Q: The target is the iron-sulfur cluster assembly protein CyaY from Rhodospirillales: MPLDSKTFETKAGKILHDIFEQIDDALGDIMDVDFEAGIVNIELENGSQYVINKQAPNLEIWLSSPVSGAKHFYFDEQQDSWIDTRTGEKLYDLLSNEMTSVSGTPFSLKLS

The starting binder is a nanobody: EVQLVESGGGLVQAGGSLRLSCVASGIISKYSQMAWYRQPPGNERDWVATIIGRITFYADSVKGRFTVSRDNAKNTLYLQMNSLEPEDTATYYCWDQEREIWGQGTLVTVSS

This is the structural model for those sequences.
Amino acid sequence: MPLDSKTFETKAGKILHDIFEQIDDALGDIMDVDFEAGIVNIELENGSQYVINKQAPNLEIWLSSPVSGAKHFYFDEQQDSWIDTRTGEKLYDLLSNEMTSVSGTPFSLKLS
Amino acid sequence: EVQLVESGGGLVQAGGSLRLSCVASGIISKYSQMAWYRQPPGNERDWVATIIGRITFYADSVKGRFTVSRDNAKNTLYLQMNSLEPEDTATYYCWDQEREIWGQGTLVTVSS
């Protein structure tokens, strides 16, 4: 059965808040991390932006990355993870790798 | 209670242009996430374009041909559609993520 809308909203809301907190706590001194209207925005020193948002009609989390482009993630209940619809890559892995690369600082999003 | 009303659909020949409007009956925040979706005859509703603040996203099939924009003073979302193809034939819907509401749809038919 597809994920129902209420369950999607709860899971997506939690993961976006968690992403915001961890990146802001670790890297907030070197990039501008903001969480407003349910949207995570990360502005790098060079002016490039990440945007992470819900696209609720698709039951997906979307990422706009200045490094890898537009990515769409669905929640896979078996893996208990947000999974790239095209590649199968986990959202946390992609973000951890990219944040490490753009910051020059080892960084890994941790499961809560 | 906010409602969304799409207009501007109609019959157009391939290569032509149309501009769709989506008027909200209440105030749309300038930072809100709004989107256009379309439902081709006999098919599921597909994402077309999203606007978050000033940042825009497009499905690959429409990139370079369609432009999403908004006029916050008029509480209106627009979709400018150029170089239309028969495959663009669909009912077009606007979506307001914050309120989780759809418009009623406007039919676009592209003939050869």

Where is the site?

A: It covers CyaY strand residues including I39, V51, Q55 and W62, plus nearby helices and loops. All structures and binding outcomes here are computed, not measured, and the starting nanobody has no reliable pose. Numbering is sequential along each chain, with no antibody scheme.

Q: Does I52->Y in CDR2 help or hurt?

A: It hurts predicted binding. Neither the isoleucine nor the bulkier tyrosine version docks convincingly, so contacts cannot say why. The start remains the reference, the design to beat.

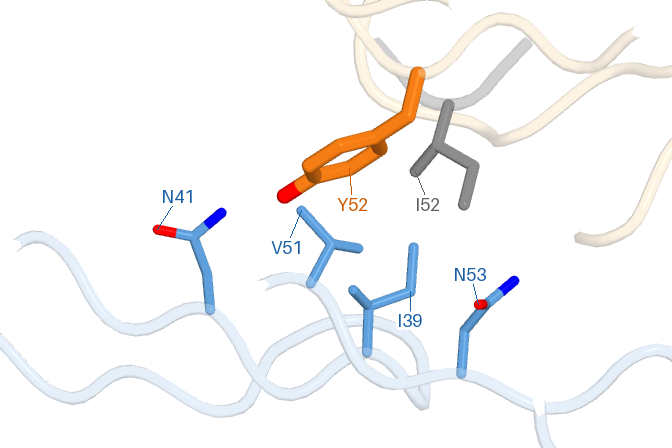
I52->Y near target I39, N41, V51 and N53, with the old side chain gray, the new one orange and target residues blue. Dashes in these pictures mark polar contacts in a single prediction; the description keeps to bonds found in a majority of the models.

Q: Does the I52->Y/E100->M variant hold on as well as the reference?

A: No, it is predicted to hold less well. With the CDR3 acid replaced by methionine, the tyrosine variant still has no dependable pose to interpret.

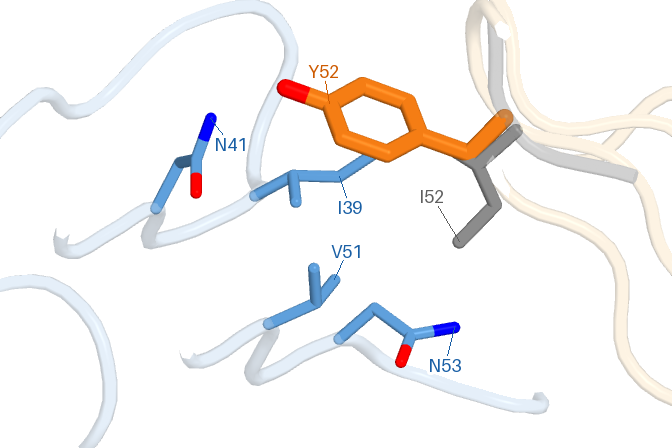
I52->Y with target I39, N41, V51 and N53.

Q: Does Q33->D/R54->F favour or disfavour binding?

A: It disfavours modelled binding. CDR1 gains a negative charge and CDR2 loses a positive one, but the placement stays uncertain and the cause unknown.

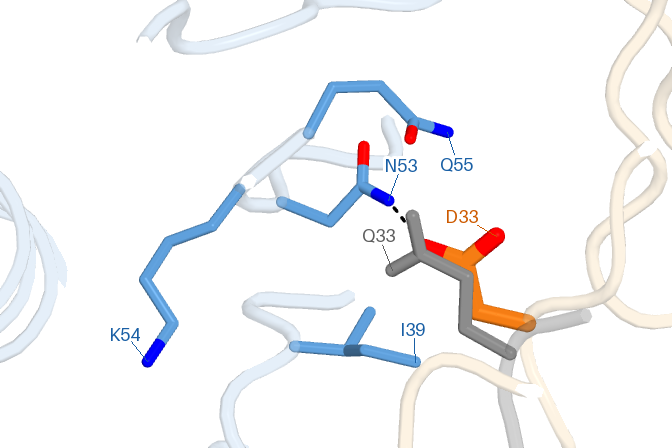
Q33->D with target I39, N53, K54 and Q55.

Q: Explain briefly how I52->V changes binding.

A: It boosts predicted binding and becomes the reference. A credible pose appears, with valine against target I39. Since tyrosine does worse than isoleucine and valine better, this spot probably suits a compact hydrophobic group.

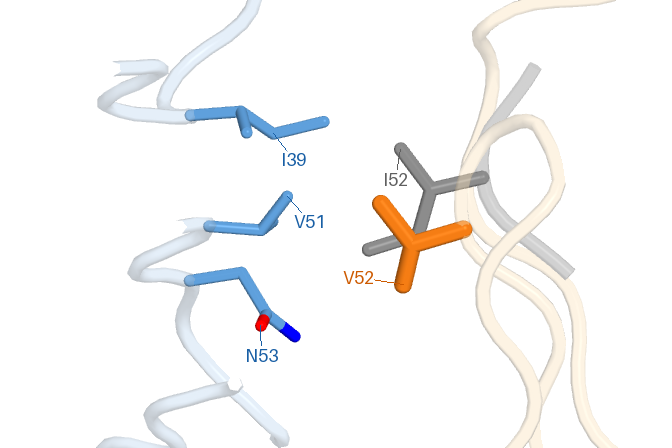
I52->V with target I39, V51 and N53.

Q: Is T50->S in CDR2 a help or a hindrance?

A: A large hindrance, by prediction. Threonine hydrogen-bonds to target Q55 and rests against Q55 and W62; with serine, the pose is uncertain. Serine keeps the hydroxyl, so the missing methyl likely supplies packing or orients that bond.

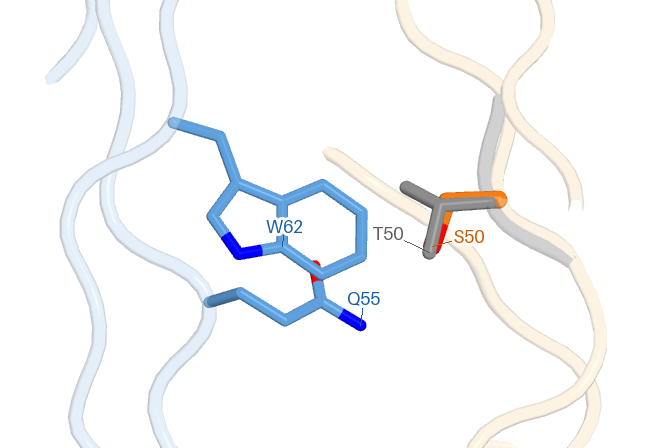
T50->S overlaid on the reference pose, with target Q55 and W62.

Q: Does T50->H/F57->L keep the same grip?

A: No, the computed grip is weaker. Binder T50 engages target Q55 and W62, while F57, also in CDR2, covers target W62, S64 and A70. The variant has no clear placement. Histidine may crowd, or leucine may cover less than the ring.

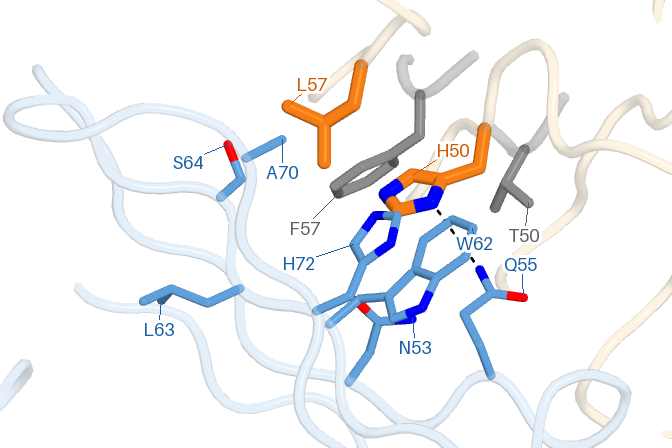
T50->H/F57->L with target Q55, W62, S64 and A70.

Q: Comment on whether Q33->S/W95->L favours binding.

A: It strongly disfavours predicted binding. Binder Q33 hydrogen-bonds to target N53, Q55 and the K54 backbone, and W95 in CDR3 lies against target P57. No reliable pose remains. The smaller replacements may fall short of these partners, though neither is tested alone.

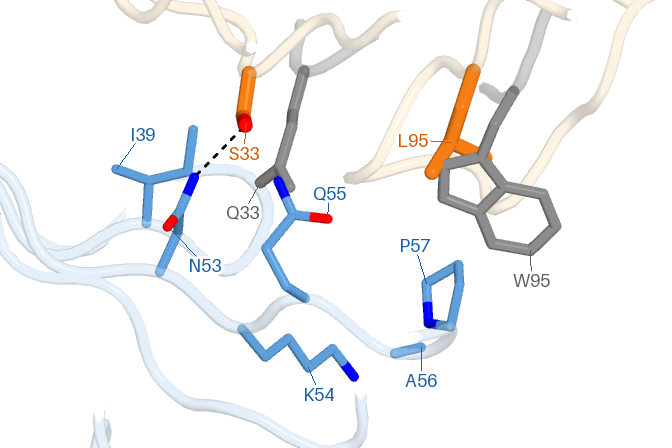
Q33->S/W95->L with target N53, K54, Q55 and P57.

Q: How does I55->V/Q97->E change binding?

A: It boosts modelled binding, and both mutations carry forward. In CDR2, isoleucine only grazes target V51 and S64, whereas valine settles against V51. In CDR3, glutamate keeps glutamine's packing and backbone hydrogen bond with target A56, adds packing against K54 and Q55, and forms a salt bridge to K54. That may outweigh its closeness to the like-charged target E9, but either mutation could drive the gain.

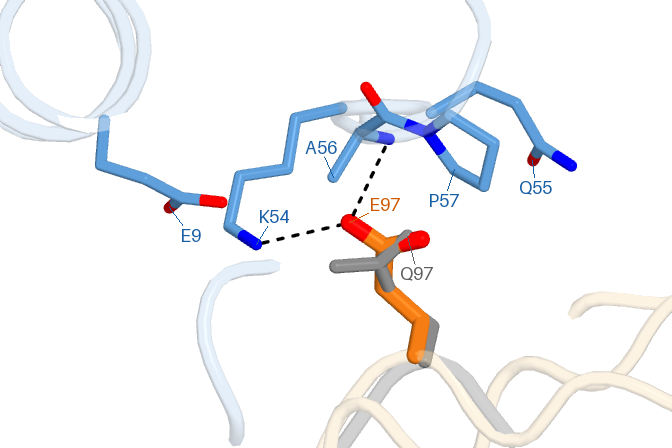
Q97->E with target E9, K54, Q55 and A56.

Q: Does T50->R/V55->L help or hurt?

A: It hurts predicted binding badly. In the reference, T50 meets target Q55 and W62, and V55 meets target V51. The variant cannot be placed reliably, perhaps because longer side chains overfill one or both spots.

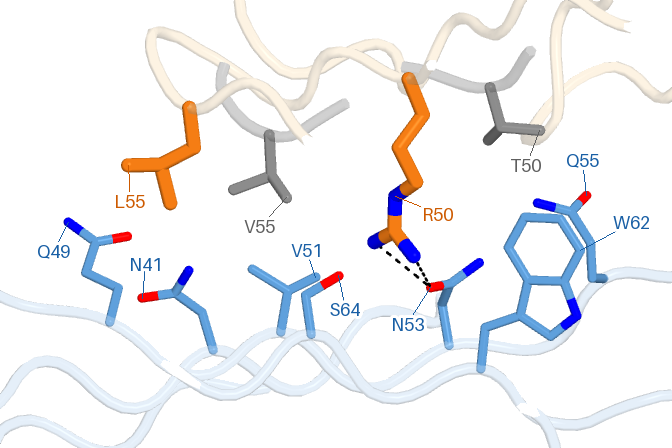
T50->R/V55->L with target V51, Q55 and W62.

Q: Does E100->L hold on as well as before?

A: Yes, and far better in the prediction, making it the reference. Binder E100 sits near target E9, acid against acid; leucine packs against E9 instead. Relief of that repulsion plausibly outweighs a lost contact between binder F57 and target L63.

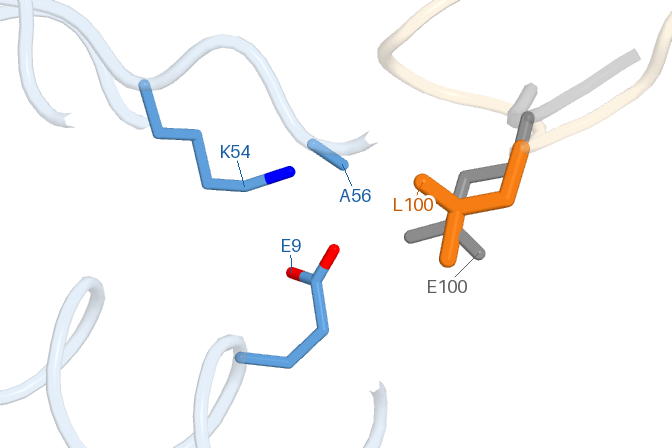
E100->L with target E9, K54 and A56.

Q: Is A35->I in CDR1 favourable or unfavourable?

A: Very unfavourable for computed binding. Alanine just brushes target Q55. Isoleucine presses against it, while binder T50 loses its contact with target W62. The added bulk seems to disturb the neighbouring fit.

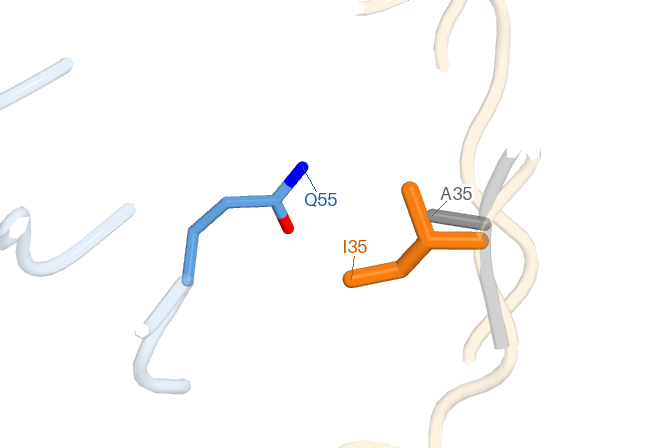
A35->I with target Q55.

Q: What does A35->Q/F57->L do to binding?

A: It sharply erodes predicted binding, leaving no trustworthy pose. Glutamine adds bulk beside target Q55, and leucine removes the ring covering target W62, S64 and A70. Either could be responsible.

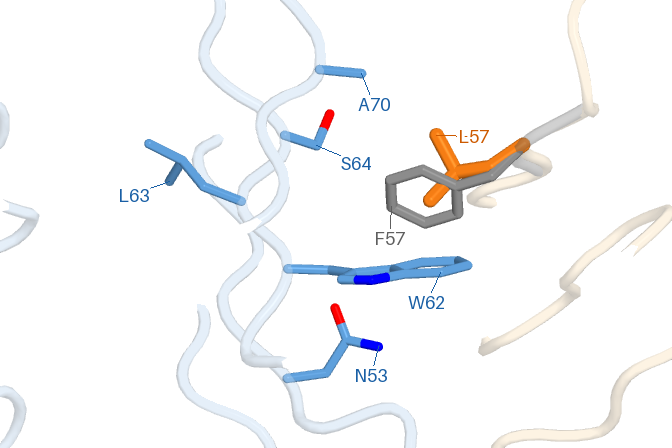
F57->L overlaid on the reference pose, with target W62, S64 and A70.

Q: Does Y31->I/F57->T help or hurt?

A: It is expected to hurt greatly, and the docking becomes uncertain. Y31 in CDR1 only skims target E36 and I39, so losing the F57 ring against target W62 is the likelier cause, though the pair cannot prove it.

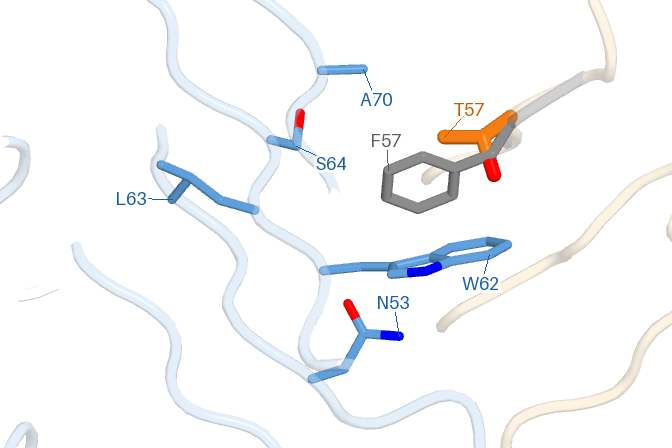
F57->T overlaid on the reference pose, with target W62, S64 and A70.

Q: Does G53->L/F57->Y hold the target as well as the reference?

A: Yes, its predicted hold is better, and both mutations stay. Glycine in CDR2 has no lasting contact, while leucine reaches target I39, N41 and V51, a largely hydrophobic patch. Tyrosine keeps the ring against target W62 and A70 and trades packing with S64 for a hydrogen bond to its backbone. Binder V52 and V55 also gain contacts with target N53 and S64, respectively. Both mutations may contribute.

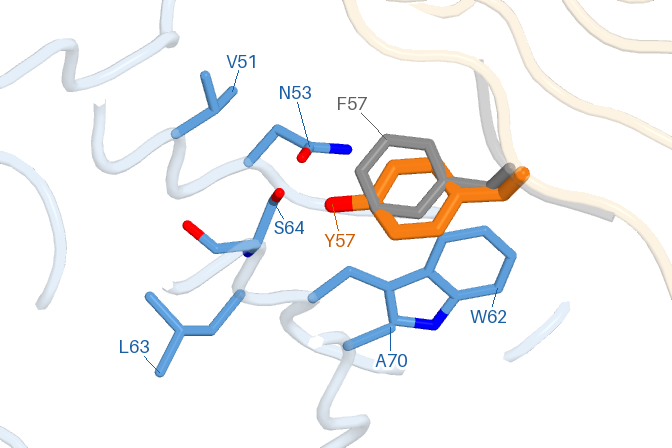
F57->Y with target W62, S64 and A70.

Q: Does R54->S/E98->Q favour or disfavour binding?

A: It favours modelled binding and becomes the reference. Binder residue 54 hardly meets target Q49 either way. In CDR3, E98 has no steady partner, but glutamine hydrogen-bonds to the target A37 backbone. Its amide can donate a hydrogen bond where glutamate cannot, which may explain the gain, although serine's share is unknown.

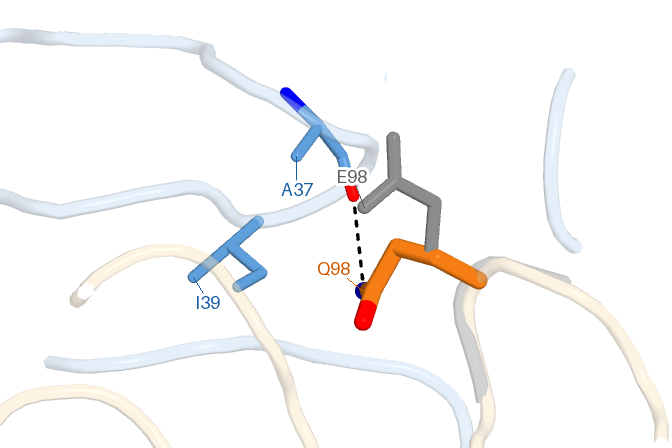
E98->Q with target A37 and I39.

Q: Explain how Y57->F/E97->L changes binding.

A: It severely erodes predicted binding, with no dependable pose left. The mutations remove the hydroxyl near the target S64 backbone and the charge paired with target K54. Phenylalanine supports a pose in earlier references, so suspicion falls more on E97->L, which is not tested alone.

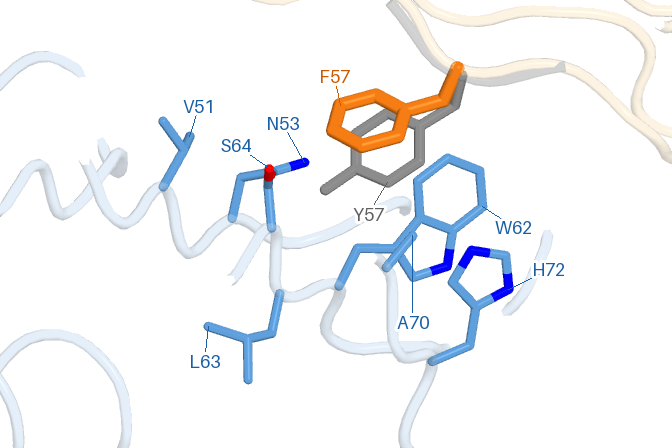
Y57->F overlaid on the reference pose, with target W62, S64 and A70.

Q: Which design is best overall?

A: The one carrying I52->V/G53->L/R54->S/I55->V/F57->Y/Q97->E/E98->Q/E100->L. Its interface is confidently modelled, and it is predicted to bind far better than the start: EVQLVESGGGLVQAGGSLRLSCVASGIISKYSQMAWYRQPPGNERDWVATIVLSVTYYADSVKGRFTVSRDNAKNTLYLQMNSLEPEDTATYYCWDEQRLIWGQGTLVTVSS

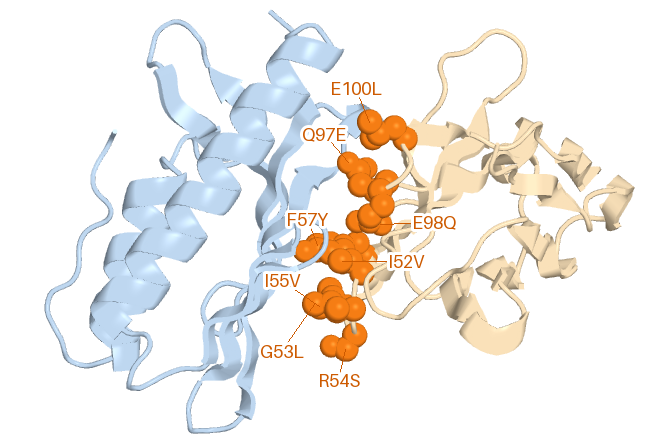
The whole final complex, with the target pale blue, the binder pale orange and side chains that differ from the start as orange spheres.

Q: What does this target want from a binder?

A: The predictions favour hydrophobic CDR2 side chains over target I39 and V51: compact valines at binder 52 and 55, with leucine at 53. They also favour an aromatic ring at binder 57 against target W62, and hydrogen bonds to target Q55 from binder Q33 and T50. In CDR3, they favour W95 against target P57, an acid at 97 for target K54, an amide at 98 for the target A37 backbone, and leucine at 100 beside target E9.

The binder's framework contributes too. Y37 hydrogen-bonds to target Q55 and N58, Y37 and W102 lie against target P57, W47 meets target W62 and H72, and D60 forms a salt bridge with target R86.

The predictions argue against bulk at binder 35 or 52, replacing T50, and an acid at 100. On the weaker evidence of paired mutations, they also discourage losing the ring at 57, removing the charge at 97, or shrinking Q33 and W95.